# Substitutions in a nanobody directed at a Bacteroidales nucleotidyltransferase

The surface covered by the binder centred on a helix of a Bacteroidales nucleotidyltransferase and the loop leading into it. The loop was largely polar and acidic, while the helix began with a hydrophobic leucine and phenylalanine. All structures and binding effects described here were predicted by computation, and none was measured.

Target sequence: MSERDSIIQHLIEALPAFPIKKAWLFGSYAEGTATKDSDVDLLVTYDNEENISLFTIGGIISNLSDIIGKAVDIVEEDCLLPFARKSVDATKILIYERST

Starting nanobody sequence: DVQLVESGGGLVQPGGSLRLSCAASGRTFGLDQMGWFRQAPGKAREFVVAIDKDGETLDAVSLEGRFTISRDNAKNTVYLQINSLRPEDTAVYYCASEDEEIVNTRGRRRPSSYWGQGTLVTVSS

Backbone model:
């Protein structure tokens, strides 16, 4: 199992415990350019955005980083900067979507 | 328009305890969550603990309850009690706060967040 496949599997198992509706892998792990020192970049939407604070986000980052053993960054889909959107949309990989 | 001032940092020995304070001033009505992050040298800032205006708390799992937050709403002040201090707790501790969330017809608007300048905690080995 590749490192990327292992990271994705751990994320799929961990993400249901958090208030995340959808998650995509993006950045170097999605593009195939990651090194051992690369962060794991997640693009997300939340189940209920009115209950999401910087502290909630901080808690998610801390827990995911501990679980997968790598630094995790989270970017909300609505907050993705325009200059990055084309590249991210072209390479992002949907890894989790909560059933409704 | 909100200023957060941390105090109480310093040098402590391993196994010791320390109490940090964060006083909010300026426009303090409408603040909801207050809490603490920390940043060790050469590391990313990490979440420690938070408390909302109703007293509900959220902790970082890796800290295993050694960090206790409390809040005095009358003084707009939060406290961080740090017990069983370890050398890896050495960091600059930042107080942070958010306004109450505002919802509009197009969905949730992100609340404003505020940060203090930080207070250094050093745990000698």
């Amino acid at each position: 199992m590749s490192e990327r496949d292992s990271i994705i599997q751990h994320l799929i198992e961990a993400l249901p415990a958090f208030p995340i509706k959808k998650a995509w892998l993006f950045g170097s792990y999605a593009e195939g350019t990651a090194t051992k020192d690369s962060d794991v970049d997640l693009l997300v939407t939340y189940d209920n955005e009115e209950n999401i604070s910087l502290f909630t986000i901080g808690g998610i980052i801390s827990n995911l980083s501990d679980i997968i053993g790598k630094a995790v960054d989270i970017v909300e889909e609505d907050c993705l900067l325009p200059f990055a959107r084309k590249s991210v949309d072209a390479t992002k990989i949907l890894i989790y979507e909560r059933s409704t | 328009d909100v200023q957060l001032v941390e105090s109480g940092g310093g040098l402590v020995q391993p196994g010791g305890s320390l109490r940090l304070s964060c006083a909010a001033s300026g426009r303090t009505f409408g603040l909801d969550q207050m809490g603490w992050f920390r940043q060790a040298p050469g590391k990313a800032r990490e979440f420690v603990v938070a408390i909302d205006k109703d007293g509900e708390t959220l902790d970082a799992v890796s800290l295993e309850g050694r960090f206790t937050i409390s809040r005095d709403n009358a003084k707009n002040t939060v406290y961080l009690q740090i017990n069983s201090l370890r050398p890896e707790d050495t960091a600059v501790y930042y107080c942070a706060s958010e306004d109450e969330e505002i919802v509009n017809t197009r969905g949730r608007r992100r609340p404003s967040s505020y940060w203090g300048q930080g207070t250094l905690v050093t745990v000698s080995s």

Residues were numbered sequentially along each chain, without an antibody numbering scheme. In the starting complex, binder Q33, F37, F47, A50, L58 and A96 gathered around target F55, and binder E98 hydrogen-bonded to the backbone of target L54. Each variant was built on and compared with the best design so far, termed the working design.

## Q33H, A50T and P111K

Q33H, A50T and P111K gave a far better predicted binder, which became the working design. In CDR1, Q33 had touched target F55 and hydrogen-bonded to target S53, whereas H33 lay against target N51 and S53. In CDR2, T50 only grazed target F55, where alanine had packed. In CDR3, K111 replaced a proline that had no steady contact, reaching target L54 and hydrogen-bonding to the backbone of target I52.

The pose shifted, bringing binder residues 52 to 54 onto target E50 and N51 at the cost of some framework contacts. Fuller engagement of the loop may explain the gain, but no single substitution could be credited.

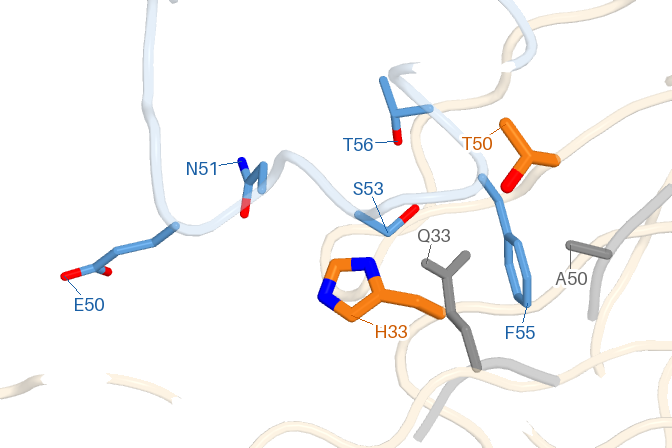
Q33H and A50T are shown with old side chains in gray, new ones in orange, and target E50, N51, S53, F55 and T56 in blue. In every panel, a dashed line is a polar contact in that particular model; the text counts only contacts that most of the models share.

## A96Y

The A96Y variant was predicted to associate far less readily than the working design. A96 in CDR3 had rested against target F55, and with tyrosine the complex could not be modelled reliably. The large, rigid ring probably did not fit beside the phenylalanine.

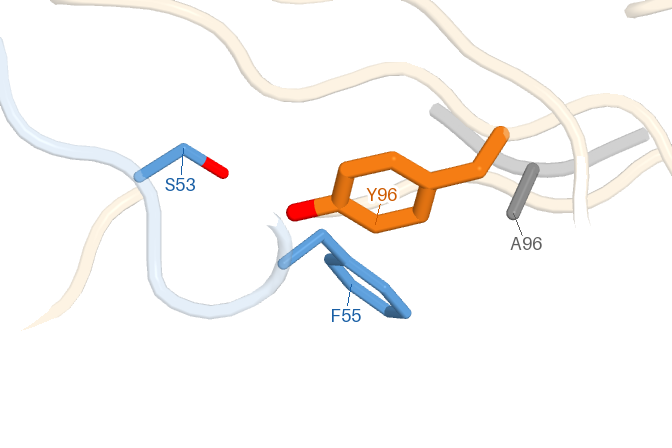
A96Y is shown with target S53 and F55.

## E98H

The E98H substitution greatly reduced predicted affinity. E98 in CDR3 had lain along target S53, L54 and F55 and hydrogen-bonded to the L54 backbone, while histidine yielded no dependable pose. A carboxylate suits the exposed backbone amides at the start of a helix, a role histidine would probably fill poorly.

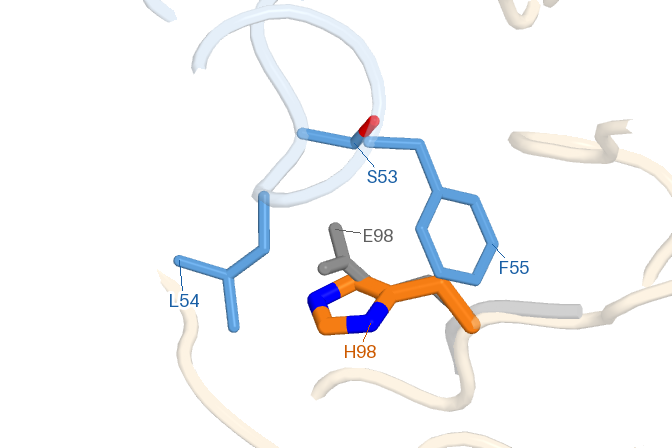
E98H is shown with target S53, L54 and F55.

## H33D, R108D and R109Y

Our model estimated that H33D, R108D and R109Y together diminished binding. D33 kept the histidine's contact with target S53 but lost target N51, and binder residues 52 to 54 lost contacts with target E50 and N51. Neither CDR3 position touched the target steadily before or after. Added negative charge near an acidic loop was a possible cause.

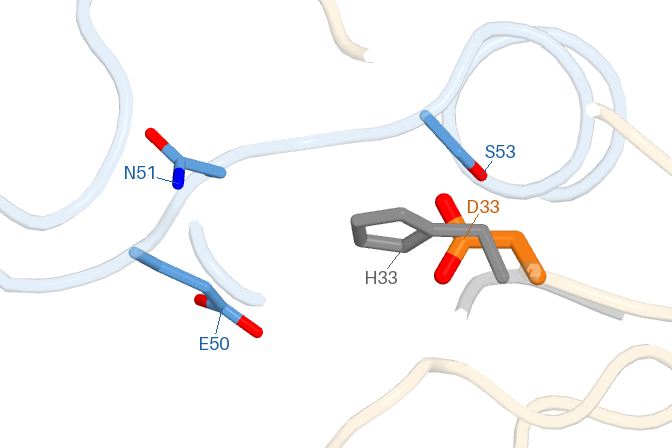
H33D is shown with target E50, N51 and S53.

## M34E, L58F and A96V

The variant carrying M34E, L58F and A96V was expected to lose much of its affinity. Binder M34 in CDR1 had brushed target F55, A96 had packed against it, and L58 in CDR2 had met target F18, G59 and I60. No reliable complex emerged, so the new charge and the two larger side chains could not be assessed separately.

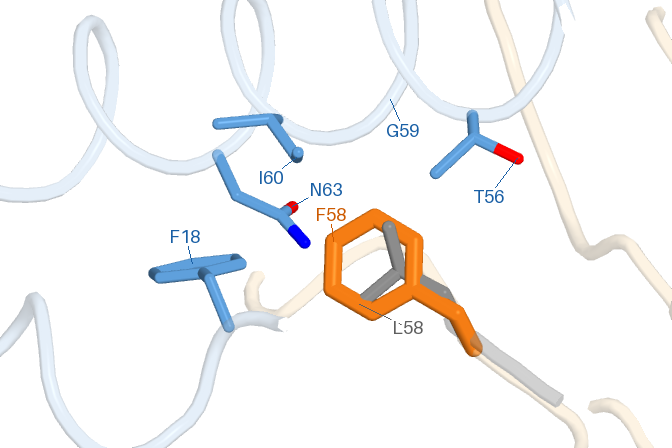
L58F is overlaid on the working design's pose, with target F18, T56, G59, I60 and N63.

## K53S

K53S produced a better predicted binder and was carried forward. The CDR2 lysine had formed a salt bridge with target E50, and the serine instead hydrogen-bonded to target N51, which lost its bond to binder D54. Binder T50 gained packing against target F55 and a hydrogen bond to target T56, while binder D52 gained one to the backbone of target S53. The shorter side chain seemingly let CDR2 settle into hydrogen bonds worth more than the salt bridge.

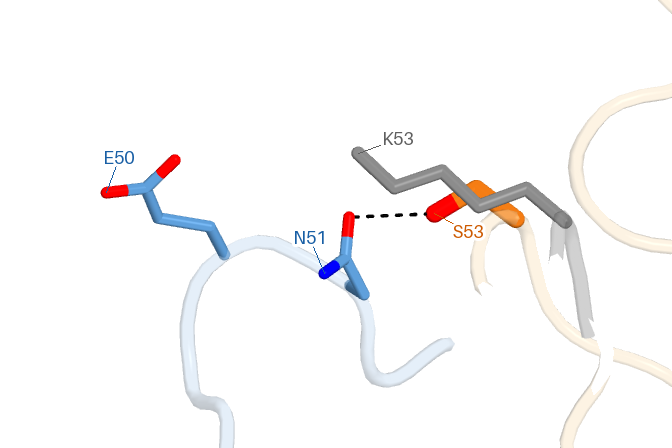
K53S is shown with target E50 and N51.

## D52E, A96L and S97G

With D52E, A96L and S97G, the nanobody was predicted to associate less readily than the working design. E52 retained the aspartate's hydrogen bonds to target S53 and T56, L96 still packed against target F55, and CDR3 position 97 still only skimmed it. Binder D54 switched from target N48 to N51, and binder V61 lost target I67, although binder K111 and W115 gained contacts. These mixed changes did not clearly explain the decline.

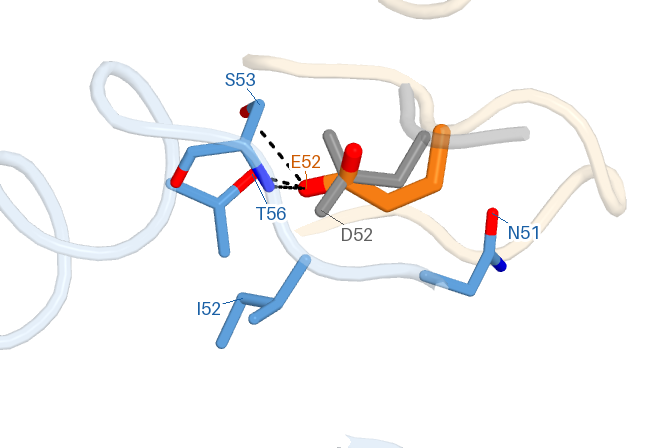
D52E is shown with target N51, I52, S53 and T56.

## L58I

The L58I substitution sharply reduced computed affinity. Leucine had contacted target F18, T56, G59 and I60, whereas isoleucine kept F18 and I60 and reached P19. Despite new contacts elsewhere, binder T50 lost its hydrogen bond to target T56, and binder D52 lost those to target S53. Branching closer to the backbone may have displaced CDR2.

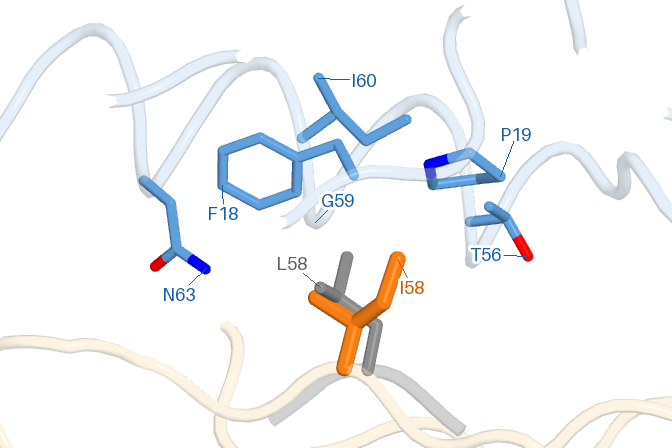
L58I is shown with target F18, P19, T56, G59 and I60.

## E98W

Our model estimated that E98W severely diminished binding. It could not place the variant with confidence. Tryptophan cannot accept a hydrogen bond from the target L54 backbone as glutamate can, and its bulk may also have crowded the start of the helix.

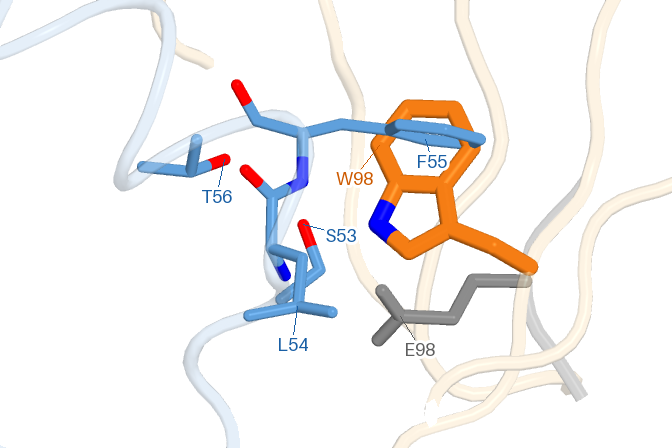
E98W is overlaid on the working design's pose, with target S53, L54, F55 and T56.

## T50I, D52N and R109N

The variant with T50I, D52N and R109N was expected to suffer a large loss of affinity. Binder T50 and D52 had both hydrogen-bonded to target T56, and D52 also to target S53, while R109 had scarcely reached target E50. No trustworthy pose was obtained. Removing a hydroxyl and a carboxylate from the same network was a plausible cause.

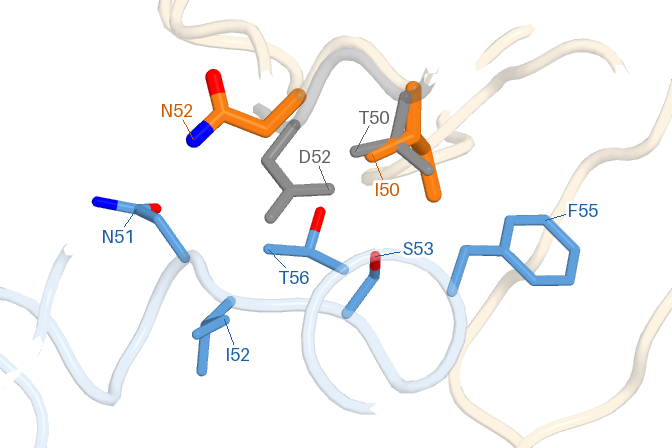
T50I and D52N are overlaid on the working design's pose, with target N51, I52, S53, F55 and T56.

## D52S

D52S made a worse predicted binder. The aspartate had packed against target I52 and hydrogen-bonded to target S53 and T56, but serine made only a glancing contact with target N51. Binder T50 and S53 also lost their hydrogen bonds, suggesting that serine was too short to anchor this stretch of CDR2.

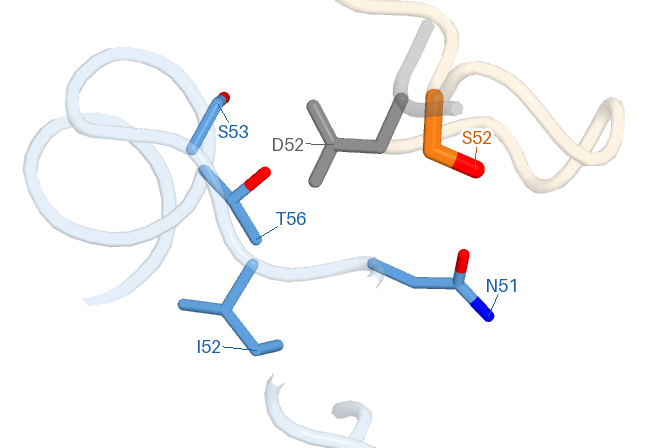
D52S is shown with target N51, I52, S53 and T56.

## S53D, A96K and E98Q

The variant combining S53D, A96K and E98Q was modelled as associating far less readily than the working design. The replaced residues had contacted target N51, F55 and the L54 backbone, respectively, and the new interface could not be defined. An acid near target E50, a charge beside target F55 or the missing carboxylate could each have contributed.

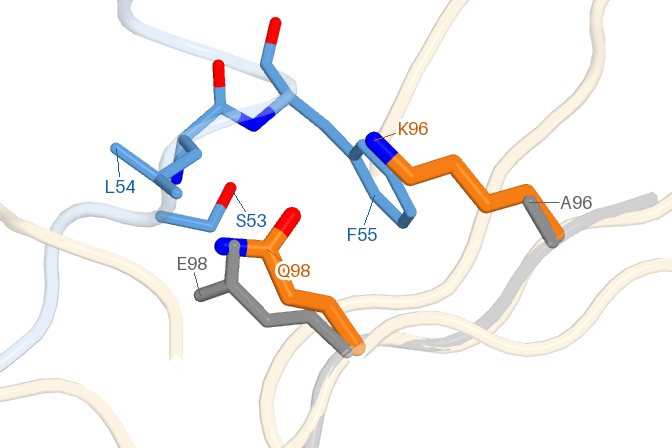
E98Q and A96K are overlaid on the working design's pose, with target S53, L54 and F55.

## D54N, L58S and A96V

The D54N, L58S and A96V substitutions greatly reduced predicted affinity. D54 in CDR2 had hydrogen-bonded to target N48, L58 had covered the patch around target F18 and I60, and A96 had adjoined target F55. Serine would cover that hydrophobic patch poorly, but with simultaneous changes and no reliable pose, the cause remained uncertain.

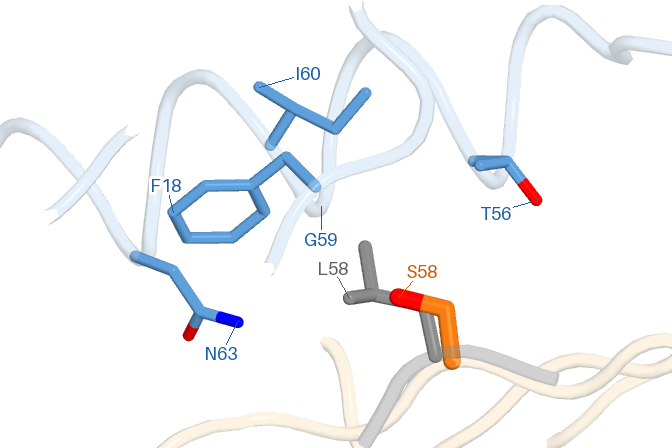
L58S is overlaid on the working design's pose, with target F18, T56, G59, I60 and N63.

## D59E

Our model estimated that D59E diminished binding. This CDR2 position hydrogen-bonded to target N63 through its backbone with either side chain. Binder D52 lost its bond to the target S53 backbone, which suggested an indirect effect, as the local contact offered no explanation.

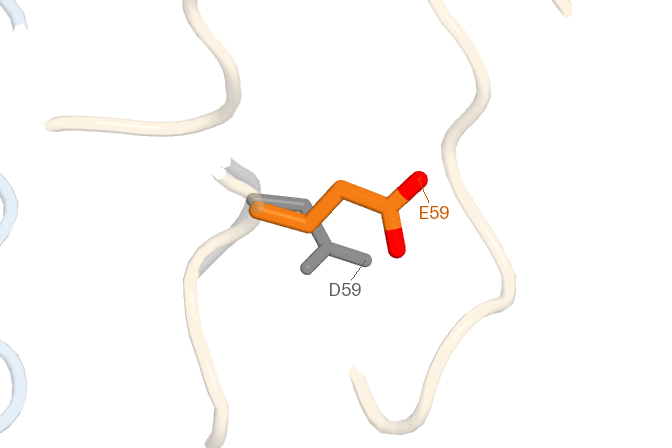
D59E is shown with no target residue near enough to be drawn.

## G35L

The G35L variant was expected to lose a great deal of affinity. G35 in CDR1 had lightly touched target F55, and leucine left the binding mode unresolved. The new side chain probably filled space needed by the target's aromatic ring.

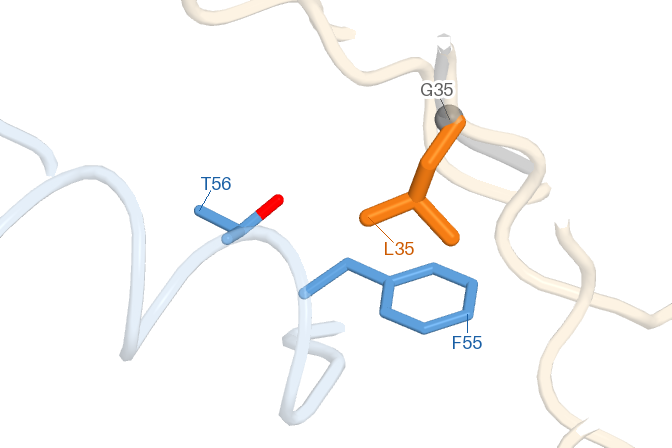
G35L is overlaid on the working design's pose, with target F55 and T56.

## L58F

L58F alone gave a far worse predicted binder. Leucine had fitted against target F18, T56, G59 and I60, whereas phenylalanine produced no convincing complex. This substitution could therefore have sufficed for the earlier loss alongside M34E and A96V. Taken with L58I, it implied that the site selected for shape as well as hydrophobicity.

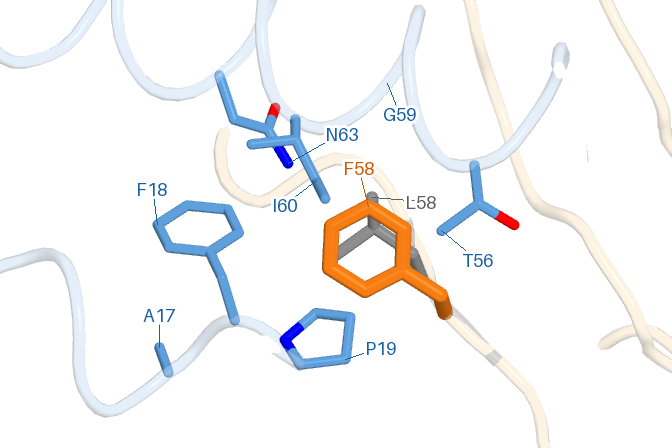
L58F is shown with target F18, P19, T56, G59 and I60.

## D52S, R109K and K111F

With D52S, R109K and K111F, the nanobody was predicted to associate far less readily than the working design. Binder S52 again lacked the aspartate's hydrogen bonds. K109 traded a marginal contact with target E50 for marginal ones with E49 and I52, and F111 kept the lysine's contact with target L54 while adding target S53. The loss exceeded that from D52S alone, implicating one or both CDR3 substitutions, although their contacts did not show why.

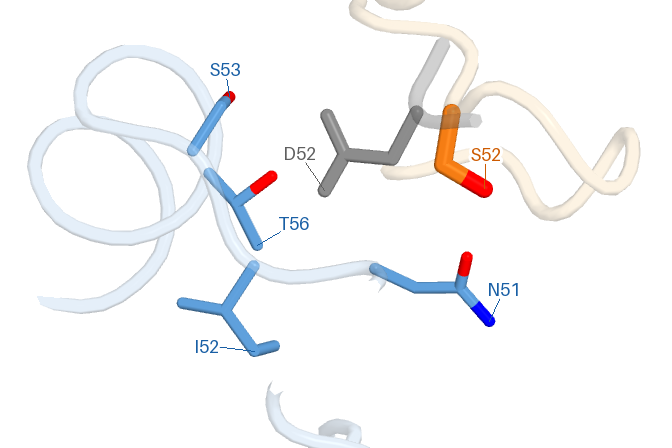
D52S in this variant is shown with target N51, I52, S53 and T56.

## The design carrying Q33H, A50T, K53S and P111K

The best design overall combined Q33H, A50T, K53S and P111K. It was predicted to bind far better than the starting nanobody, with moderate confidence in the modelled interface.

Final sequence: DVQLVESGGGLVQPGGSLRLSCAASGRTFGLDHMGWFRQAPGKAREFVVTIDSDGETLDAVSLEGRFTISRDNAKNTVYLQINSLRPEDTAVYYCASEDEEIVNTRGRRRKSSYWGQGTLVTVSS

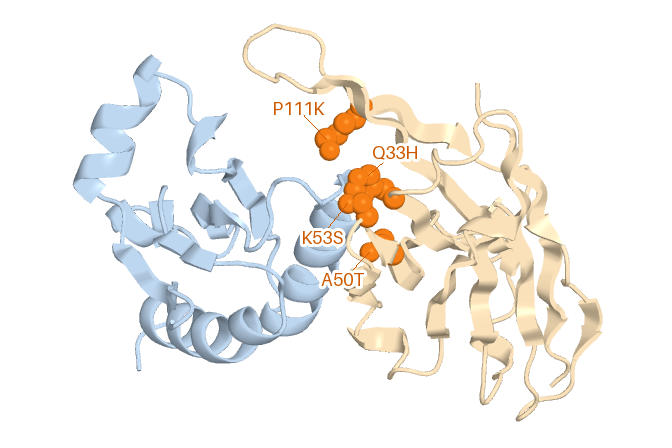
The whole final complex is shown with the target in pale blue, the binder in pale orange, and side chains that differ from the start as orange spheres.

At the start of the target helix, the predictions favored room for target F55, with small G35 and A96 in the binder and F37, T50 and S113 packing around the ring. They also favored binder E98 as a hydrogen-bond acceptor for the target L54 backbone. Farther along, leucine was preferred at binder position 58, against target F18, G59 and I60, while the backbones of binder D59 and V61 held target N63.

Along the target loop and T56, the predictions favored short, polar CDR2 side chains able to form hydrogen bonds, namely binder T50, D52, S53 and D54. Single substitutions supported D52 and S53, whereas T50 and D54, like H33 and K111, were tested only in combinations. By these predictions, a binder should avoid bulk at position 35, aromatic rings at 96 or 98, isoleucine or phenylalanine at 58, a longer acid at 59, and loss of the aspartate at 52.